A minibinder against a thiol-disulfide isomerase from Rhodanobacteraceae

A phenylalanine on a helix near the target's N-terminus lay at the center of the binding site, with proline and leucine side chains forming a nonpolar patch around it. The target was a thiol-disulfide isomerase or thioredoxin from Rhodanobacteraceae, possibly one domain of the full protein, and the binder was a miniprotein of 86 residues. Every structure and binding outcome described here was computed rather than measured.

Target sequence: MADTRSDLAKDLLPKPFLDQLGIPGDYRTSFEDEAGNPISYERFQAAMAKRPFDLEKDATGHRVTFKLENDAKIARQAAAKTKPKALAIQDHPFPTFHATTLDGAPVSTAVLRGKPFLASFFFAQCGPCIAETPVLSAFHQAHPDMAVVAFTFDDPATARDFVITRKLNWAVVADQAELADRAGVKVYPTLMLVDEKGVVRKAVHTDDIAPGGKPLDLPSLSAWAMDTH

Starting binder sequence: MSRIIGGVRILKETDDKLFAELSSGTQIIIEKDDLEYFKERKNASKAFRISILYQIFKKIELKQGVTFNDKDYSELIKFFKSEAKK

Here is the predicted structure of the unmutated complex.
């Protein structure tokens, strides 16, 4: 059954956003990939931060279809890509912290010293953060000797729901708005590679890893993380 | 000096932050990096640019404990679009 009230435009976006997009609130919404195949709202939300979309409105049927744009338009943005700027935290110590993971384990700067780890900054309603979780899971499985620790400003209940829904297999620490601020995280998601001495050797907004607006994938993430230079 | 753009009044500006008041009286902090992130994508599709604004405004609500009504969203959209033209 596809006929639910959650598919009305007014139930998905606040009116001012609908107005900017020219969508009446009583329209039913549907979503398509770049080939015209139906996809869920969740898949569309995950894609829209890394792939622009077009709208197709049907006033007679009171419907709107969100369609992911094809690669030709994305390639124009890739041709204009500039070199990503280094985040200010790079080559500085990861901020001192003491916390407890959602599983109840203590985690701290001192506990993590001695081995490198990947720090992931996210929040539950962040579409691009959602989109990268399968890739981060694959990375963690492929590199079991590297710790992955994710930090969110969300409260523990919200973070726990995200972990369950997205099947995260790494350590997650909630209530970390202060840590994110001290680490200089302004945009989500952000990844930091922290060495065994606690120094941030690489820090990147995730959309700067994959070239030309393409989705992050395991080879790109692994190449970024394992580059010894 | 305070500036009013689209109903958003700038009460104070630091190197990295704008302290703003909406016409509703709600006071918020706007990160200049969020404005720059939006400005850097001025050539992206309208839909993508609107999705960026939605993400930024939801982050403000969650981190600062505010709930925006439709007028607040309208004012903030106008403010970000106006600032991005500079």
């Amino acid at each position: 059954m596809a006929d639910t009230r959650s598919d009305l435009a007014k139930d998905l976006l606040p009116k001012p956003f609908l107005d900017q997009l020219g969508i009446p609130g009583d329209y039913r919404t549907s979503f398509e990939d770049e080939a015209g195949n139906p996809i869920s709202y969740e898949r569309f939300q995950a894609a829209m931060a890394k792939r622009p979309f077009d709208l197709e409105k049907d006033a007679t049927g009171h419907r709107v279809t969100f369609k992911l744009e094809n690669d030709a338009k994305i390639a124009r943005q890739a041709a204009a890509k500039t070199k990503p700027k280094a985040l200010a935290i790079q080559d500085h110590p990861f901020p001192t912290f003491h916390a407890t993971t959602l599983d109840g384990a203590p985690v701290s700067t001192a506990v993590l010293r001695g081995k490198p780890f990947l720090a992931s900054f996210f929040f539950a309603q962040c579409g691009p953060c959602i989109a990268e979780t399968p890739v981060l899971s694959a990375f963690h499985q492929a590199h079991p000797d590297m710790a992955v620790v994710a930090f969110t400003f969300d409260d523990p209940a919200t973070a726990r729901d995200f972990v369950i829904t997205r099947k995260l297999n790494w350590a997650v620490v909630a209530d970390q708005a202060e840590l994110a601020d001290r680490a200089g995280v302004k945009v989500y998601p952000t990844l930091m590679l922290v060495d065994e001495k606690g120094v941030v050797r690489k820090a990147v907004h995730t959309d700067d890893i994959a070239p030309g607006g393409k989705p992050l994938d395991l080879p790109s993430l692994s190449a970024w993380a394992m580059d010894t230079h | 000096m305070s500036r009013i753009i689209g109903g958003v009044r700038i009460l104070k500006e630091t190197d990295d932050k704008l302290f703003a008041e909406l016409s509703s009286g709600t006071q918020i902090i706007i990160e200049k990096d969020d404005l720059e992130y939006f400005k850097e994508r001025k050539n992206a599709s309208k839909a993508f640019r609107i999705s960026i604004l939605y993400q930024i405004f939801k982050k403000i609500e969650l981190k600062q404990g505010v709930t925006f009504n439709d007028k607040d969203y309208s004012e903030l959209i106008k403010f970000f679009k106006s600032e991005a033209k500079k």

In the starting model, binder I50, Y54 and F57 on helix 2 and Y73 and I77 on helix 3 surrounded that phenylalanine, target F17. Helix 3 also covered target P16, binder F48 rested on target P52, and binder K46 and K81 formed hydrogen bonds with target Q20. Each variant was made from the running best and compared with it, and all changes refer to the binder.

K63Q, in helix 2, left computed binding about the same. Neither lysine nor glutamine kept a steady contact with the target. Binder Q55 gained a hydrogen bond to the backbone of target M48, but the starting design remained the running best.

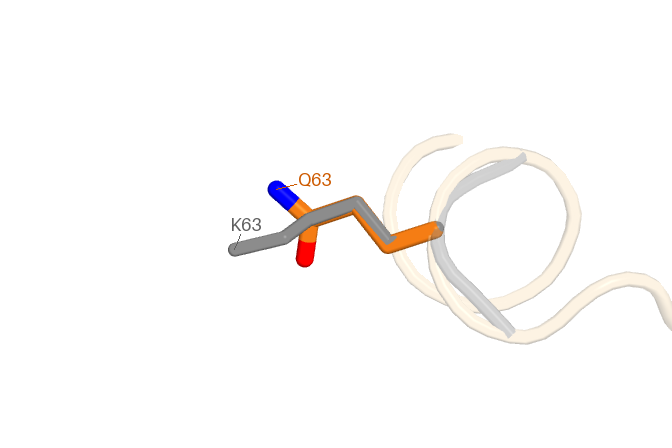
K63Q, with the old side chain in gray and the new in orange; target residues, blue in the close-ups, are here too distant to be drawn. The close-ups each come from a single predicted structure, whose polar contacts are dashed; the discussion ignores those that don't recur across predictions.

With Y37R/D70G/I77K/K81Q, computed binding went down sharply. The variant could not be placed reliably on the target. Binder Y37 in helix 1 had made no lasting contact, but on helix 3, D70 had touched target P16, I77 had covered target P16, F17 and Q20, and K81 had bonded to Q20. A charge at position 77, facing the nonpolar patch, was a plausible cause, though it was not tested alone.

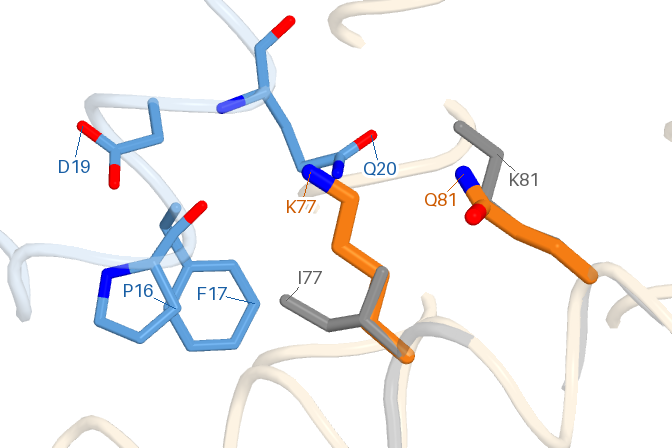
I77K and K81Q beside target P16, F17, D19 and Q20.

D33L/F48K/I50W/L53F also sent computed binding far down. No dependable pose emerged. The variant replaced the ring lying on target P52 with a lysine and enlarged binder I50 and L53, both near target F17, while position 33 in helix 1 had been outside the interface. Lost packing, crowding or both could have been responsible.

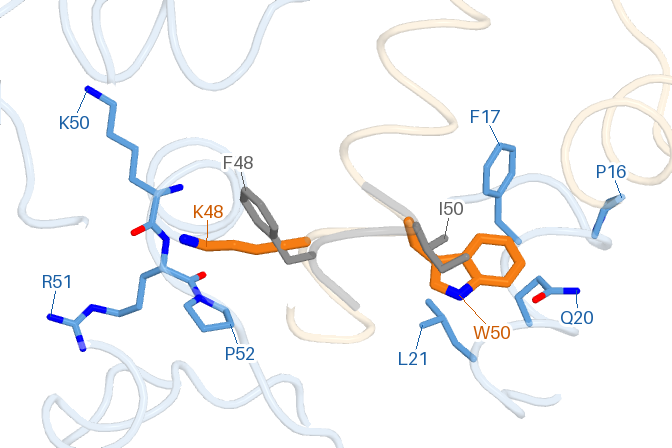
I50W and F48K with target F17, Q20, L21 and P52 among the residues shown.

Computed binding went up with K17Y/E31D/K81I, which became the running best. Binder strand positions 17 and 31 had no steady target contact before or after. At position 81 in helix 3, isoleucine gave up the hydrogen bond to target Q20 and only grazed that residue. The binder shifted, and its Q55 bonded to the backbone of target M48 and lay against target K50. The new seating may have explained the gain, but no single change could be credited.

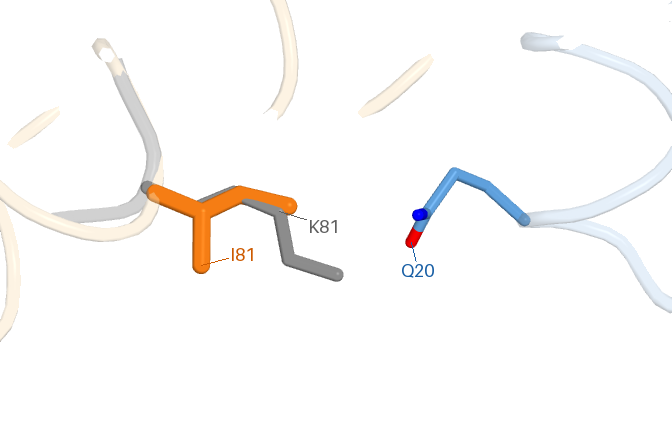
K81I next to target Q20.

R41Y/N43D/F48Y/I77M brought computed binding down. Binder Y41 in helix 1 leaned on target A78 and K81, and loop residue D43 brushed target A80, while Y48 and M77 kept the partners of the residues they replaced. The pose moved, however, and binder Q55 lost its bond to target M48, which perhaps outweighed the added packing.

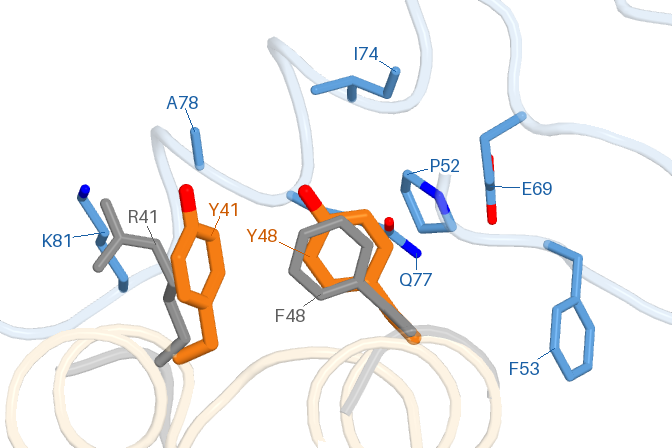
F48Y and R41Y near target P52, Q77, A78 and K81.

For E40D/F48L/Y54Q, computed binding fell steeply. The complex had no reliable arrangement. Binder E40 in helix 1 had been marginal, whereas F48 had lain against target P52 and Q77, and Y54 against target L13, F17 and M48. Removing both rings from helix 2, one for a polar amide, probably cost too much nonpolar contact.

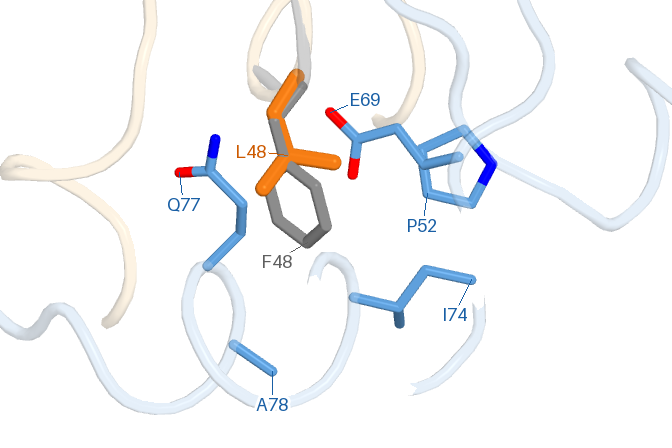
F48L with target P52, E69, I74, Q77 and A78.

I50Y/L53W/I77F produced a large drop in computed binding. The binder's position became uncertain. All three aliphatic residues had been on or near target F17, so the aromatic replacements likely needed more room than that surface allowed.

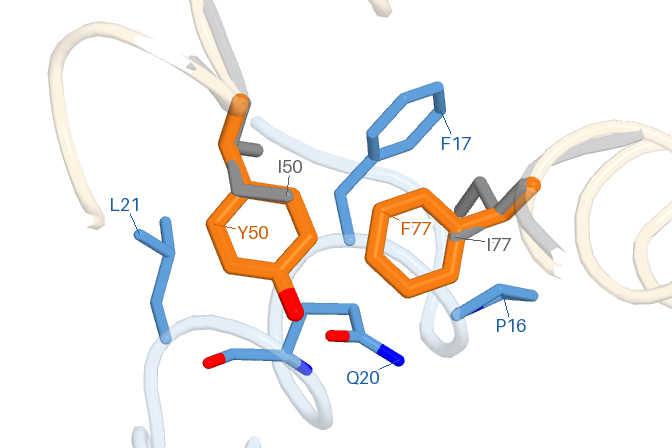
I50Y and I77F around target P16, F17, Q20 and L21.

The single change Y54M, in helix 2, lowered computed binding. Methionine still met target F17 and M48 but exchanged target L13 for F53, and in the shifted pose binder Q55 left target K50. A flexible nonpolar chain seemed an incomplete substitute for the broad tyrosine ring.

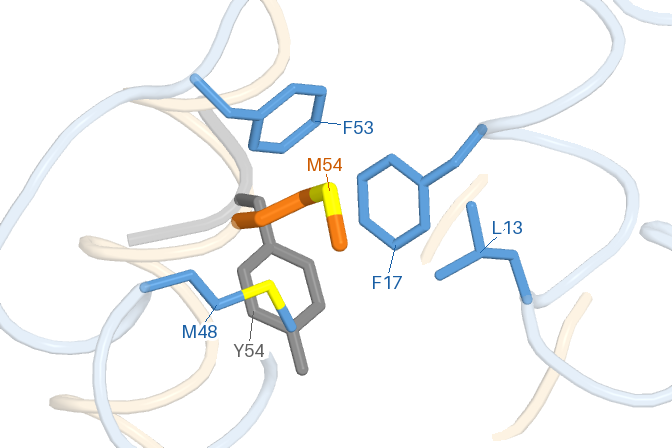
Y54M among target L13, F17, M48 and F53.

Computed binding went far down with N43H/A47F/F48S/L53Y. No trustworthy pose remained. Binder loop residue N43 had lacked a steady partner, A47 had sat just beside target L21, F53 and D54, and L53 beside target F17. Added bulk at the latter two positions may have obstructed helix 2, and serine offered little to replace binder F48 against target P52 and Q77.

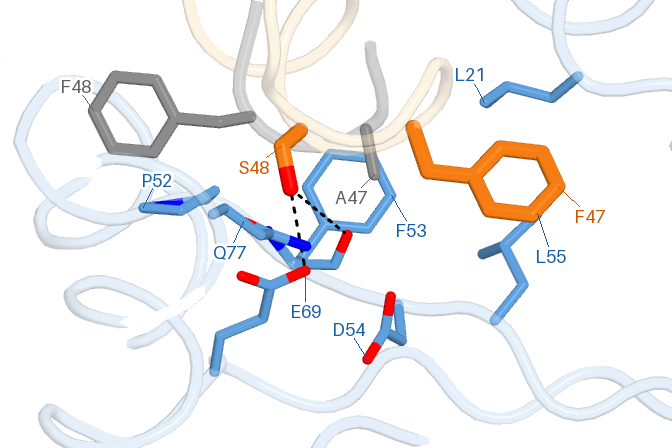
F48S and A47F near target L21, P52, F53, D54 and Q77.

E40N/A47L/Q55M/D70A likewise cut computed binding severely. The prediction settled on no clear complex. Methionine could not reproduce the side-chain hydrogen bond from binder Q55 to the backbone of target M48. The variant also enlarged binder A47, altered the peripheral E40 and shortened D70 over target P16, so the cause remained open.

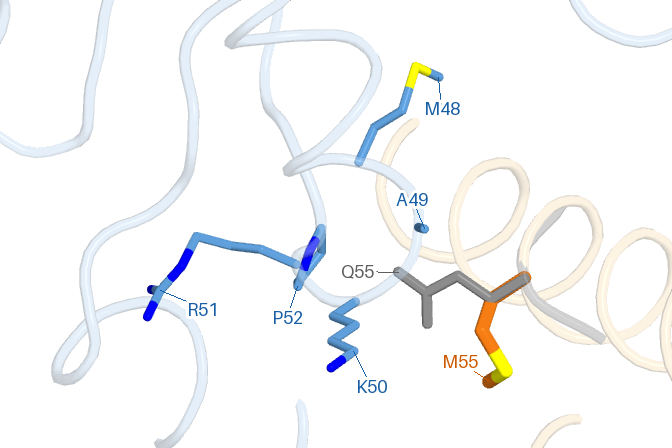
Q55M alongside target M48, A49, K50, R51 and P52.

I50W alone drove computed binding far down. Isoleucine had fitted against target F17, Q20 and L21, and with tryptophan the binder found no dependable position, presumably because the indole was too large. This change could have sufficed to explain the earlier variant that contained it.

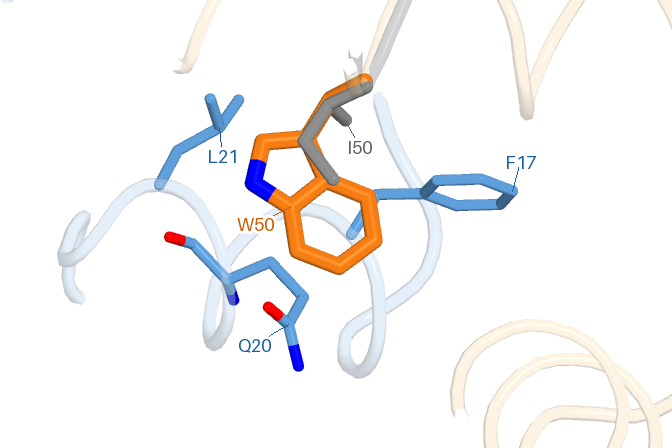
I50W with target F17, Q20 and L21.

With Q27E, in strand 4, computed binding went up, and the change was carried forward. Glutamine had made no steady contact, whereas E27 formed a backbone hydrogen bond with target K186 in a shifted pose that parted binder F48 from target Q77. Such a bond does not require glutamate, so the side chain may have acted indirectly, perhaps through attraction to the lysine.

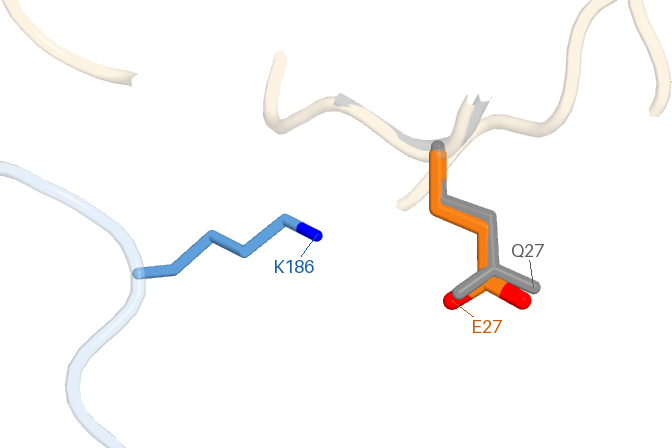
Q27E beside target K186.

D16N/I28Q/F48L made little difference to computed binding and was not kept. Binder loop residue 16 moved from target K85 to K186, strand residue 28 stayed marginal, and binder Y17 and I29 gained contacts as K63 lost its salt bridge with target D207. Leucine at position 48 still covered target P52 and E69, though the contact with target K73 and a backbone bond to target F53 disappeared. This tolerance cast suspicion on Y54Q in the earlier variant containing F48L, although the backgrounds differed.

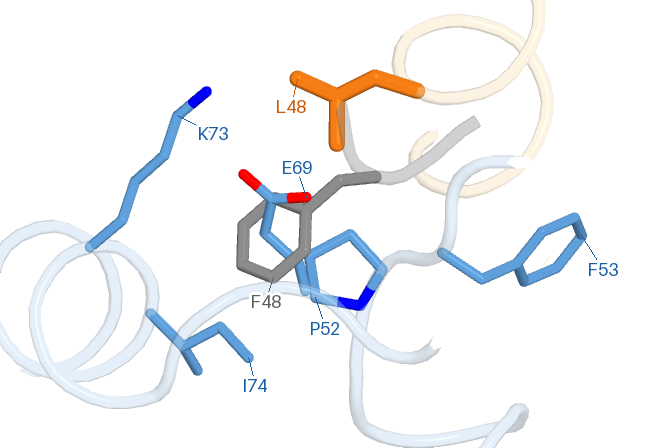
F48L near target P52, F53, E69, K73 and I74.

E27D/Y54W/F57V/K63F took computed binding a long way down. Binder W54 and V57 still touched target F17, but D27 lost the bond to target K186. Binder K63 had by then engaged target V187, the backbone of Y188 and the charge of D207, and phenylalanine kept none of these. Binder F48 also lost its backbone bond to target F53. The missing polar contacts offered one explanation, without excluding a poorer fit around target F17.

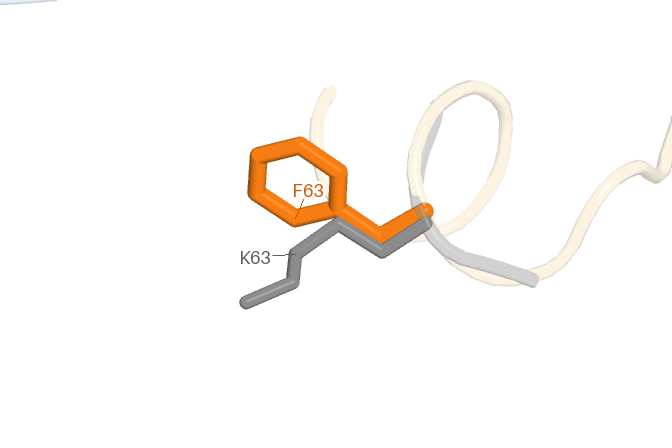
K63F, with no target residue near enough to be drawn.

Computed binding rose with L22F/E27G/N43Y/Q64L, and all four changes were retained. In the loop before helix 2, tyrosine spread across target A80, K81, T82 and K83, where asparagine had held no steady contact. Binder F22 in strand 3 stayed off the target, G27 released target K186, and L64 in helix 2 released target V187. As the pose shifted, binder G6 bonded to the backbone of target G212, and binder R41 and A44 met target A78 and Q77, while contacts with target D54 and the F53 backbone were lost. The tyrosine was an appealing explanation, but it was not isolated.

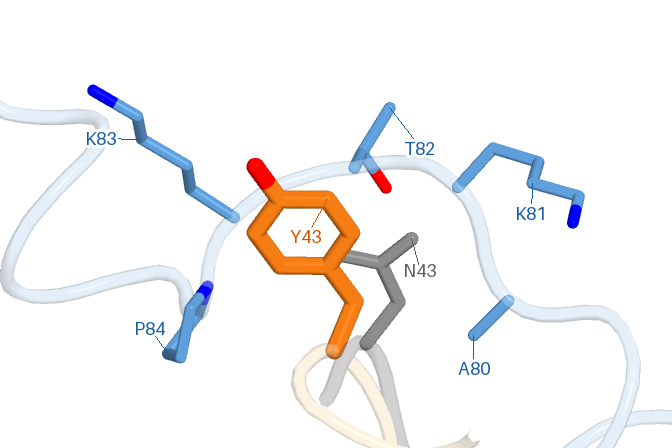
N43Y with target A80, K81, T82, K83 and P84.

After I50L, computed binding held roughly level, and the running best kept isoleucine. Leucine occupied the same patch of target F17, Q20 and L21, as suited its similar size. Gains elsewhere, including a salt bridge from binder K46 to target D207, came with losses such as the bond from binder G6 to target G212.

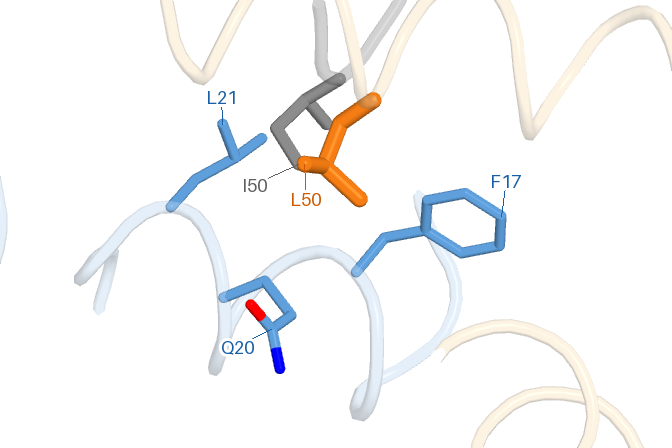
I50L with target F17, Q20 and L21.

I81K, which restored the original residue in helix 3, sent computed binding sharply down. Binder K81 and K46 recovered their starting hydrogen bonds to target Q20, but the pose shifted, separating binder G6, R41 and Y43 from target G212, A78 and A80, respectively. Lysine apparently favored a different seating, in which the local hydrogen bonds did not repay the losses elsewhere.

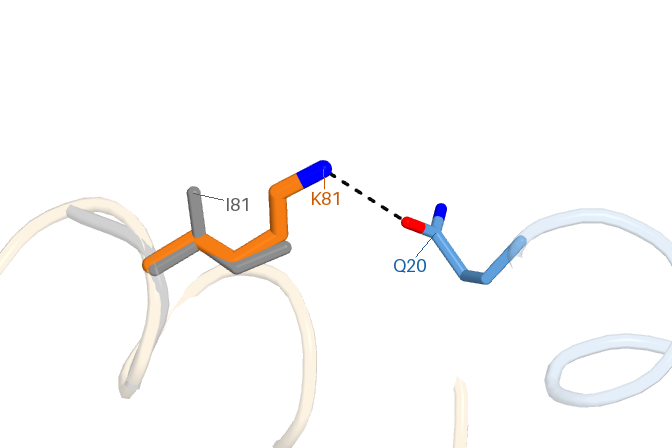
I81K next to target Q20.

The best design overall carried K17Y/L22F/Q27G/E31D/N43Y/Q64L/K81I relative to the start. Its computed binding was far higher, and its interface was predicted with confidence.

Final binder sequence: MSRIIGGVRILKETDDYLFAEFSSGTGIIIDKDDLEYFKERKYASKAFRISILYQIFKKIELKLGVTFNDKDYSELIKFFISEAKK

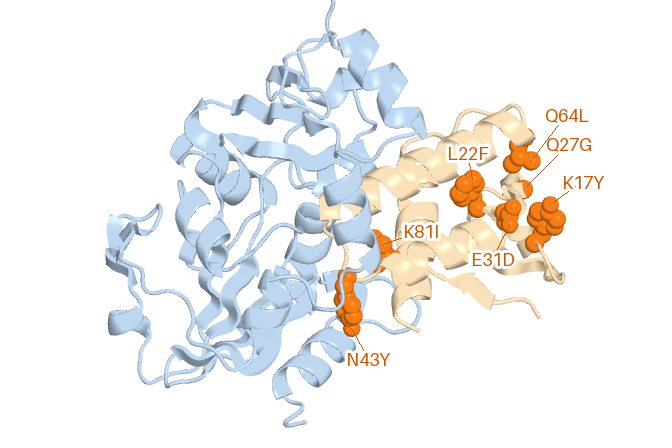
The final complex, with the target in pale blue, the binder in pale orange and the side chains that differ from the start as orange spheres.

The predictions favored a close nonpolar fit around target F17 and P16, supplied by binder I50, Y54, F57, Y73 and I77. Position 50 suited isoleucine or leucine but not tryptophan, and position 54 suited tyrosine better than methionine. Position 48 accepted phenylalanine or leucine over target P52, while glutamine at 55 bonded to the target backbone at M48 and R51. At position 81, isoleucine was strongly preferred to lysine, despite the lysine's hydrogen bond. With less certainty, because the changes came in groups, the predictions also favored tyrosine at binder position 43 against the target loop from A80 to K83, and argued against added bulk at binder positions 47 and 53 and against a charged or aromatic side chain at 77.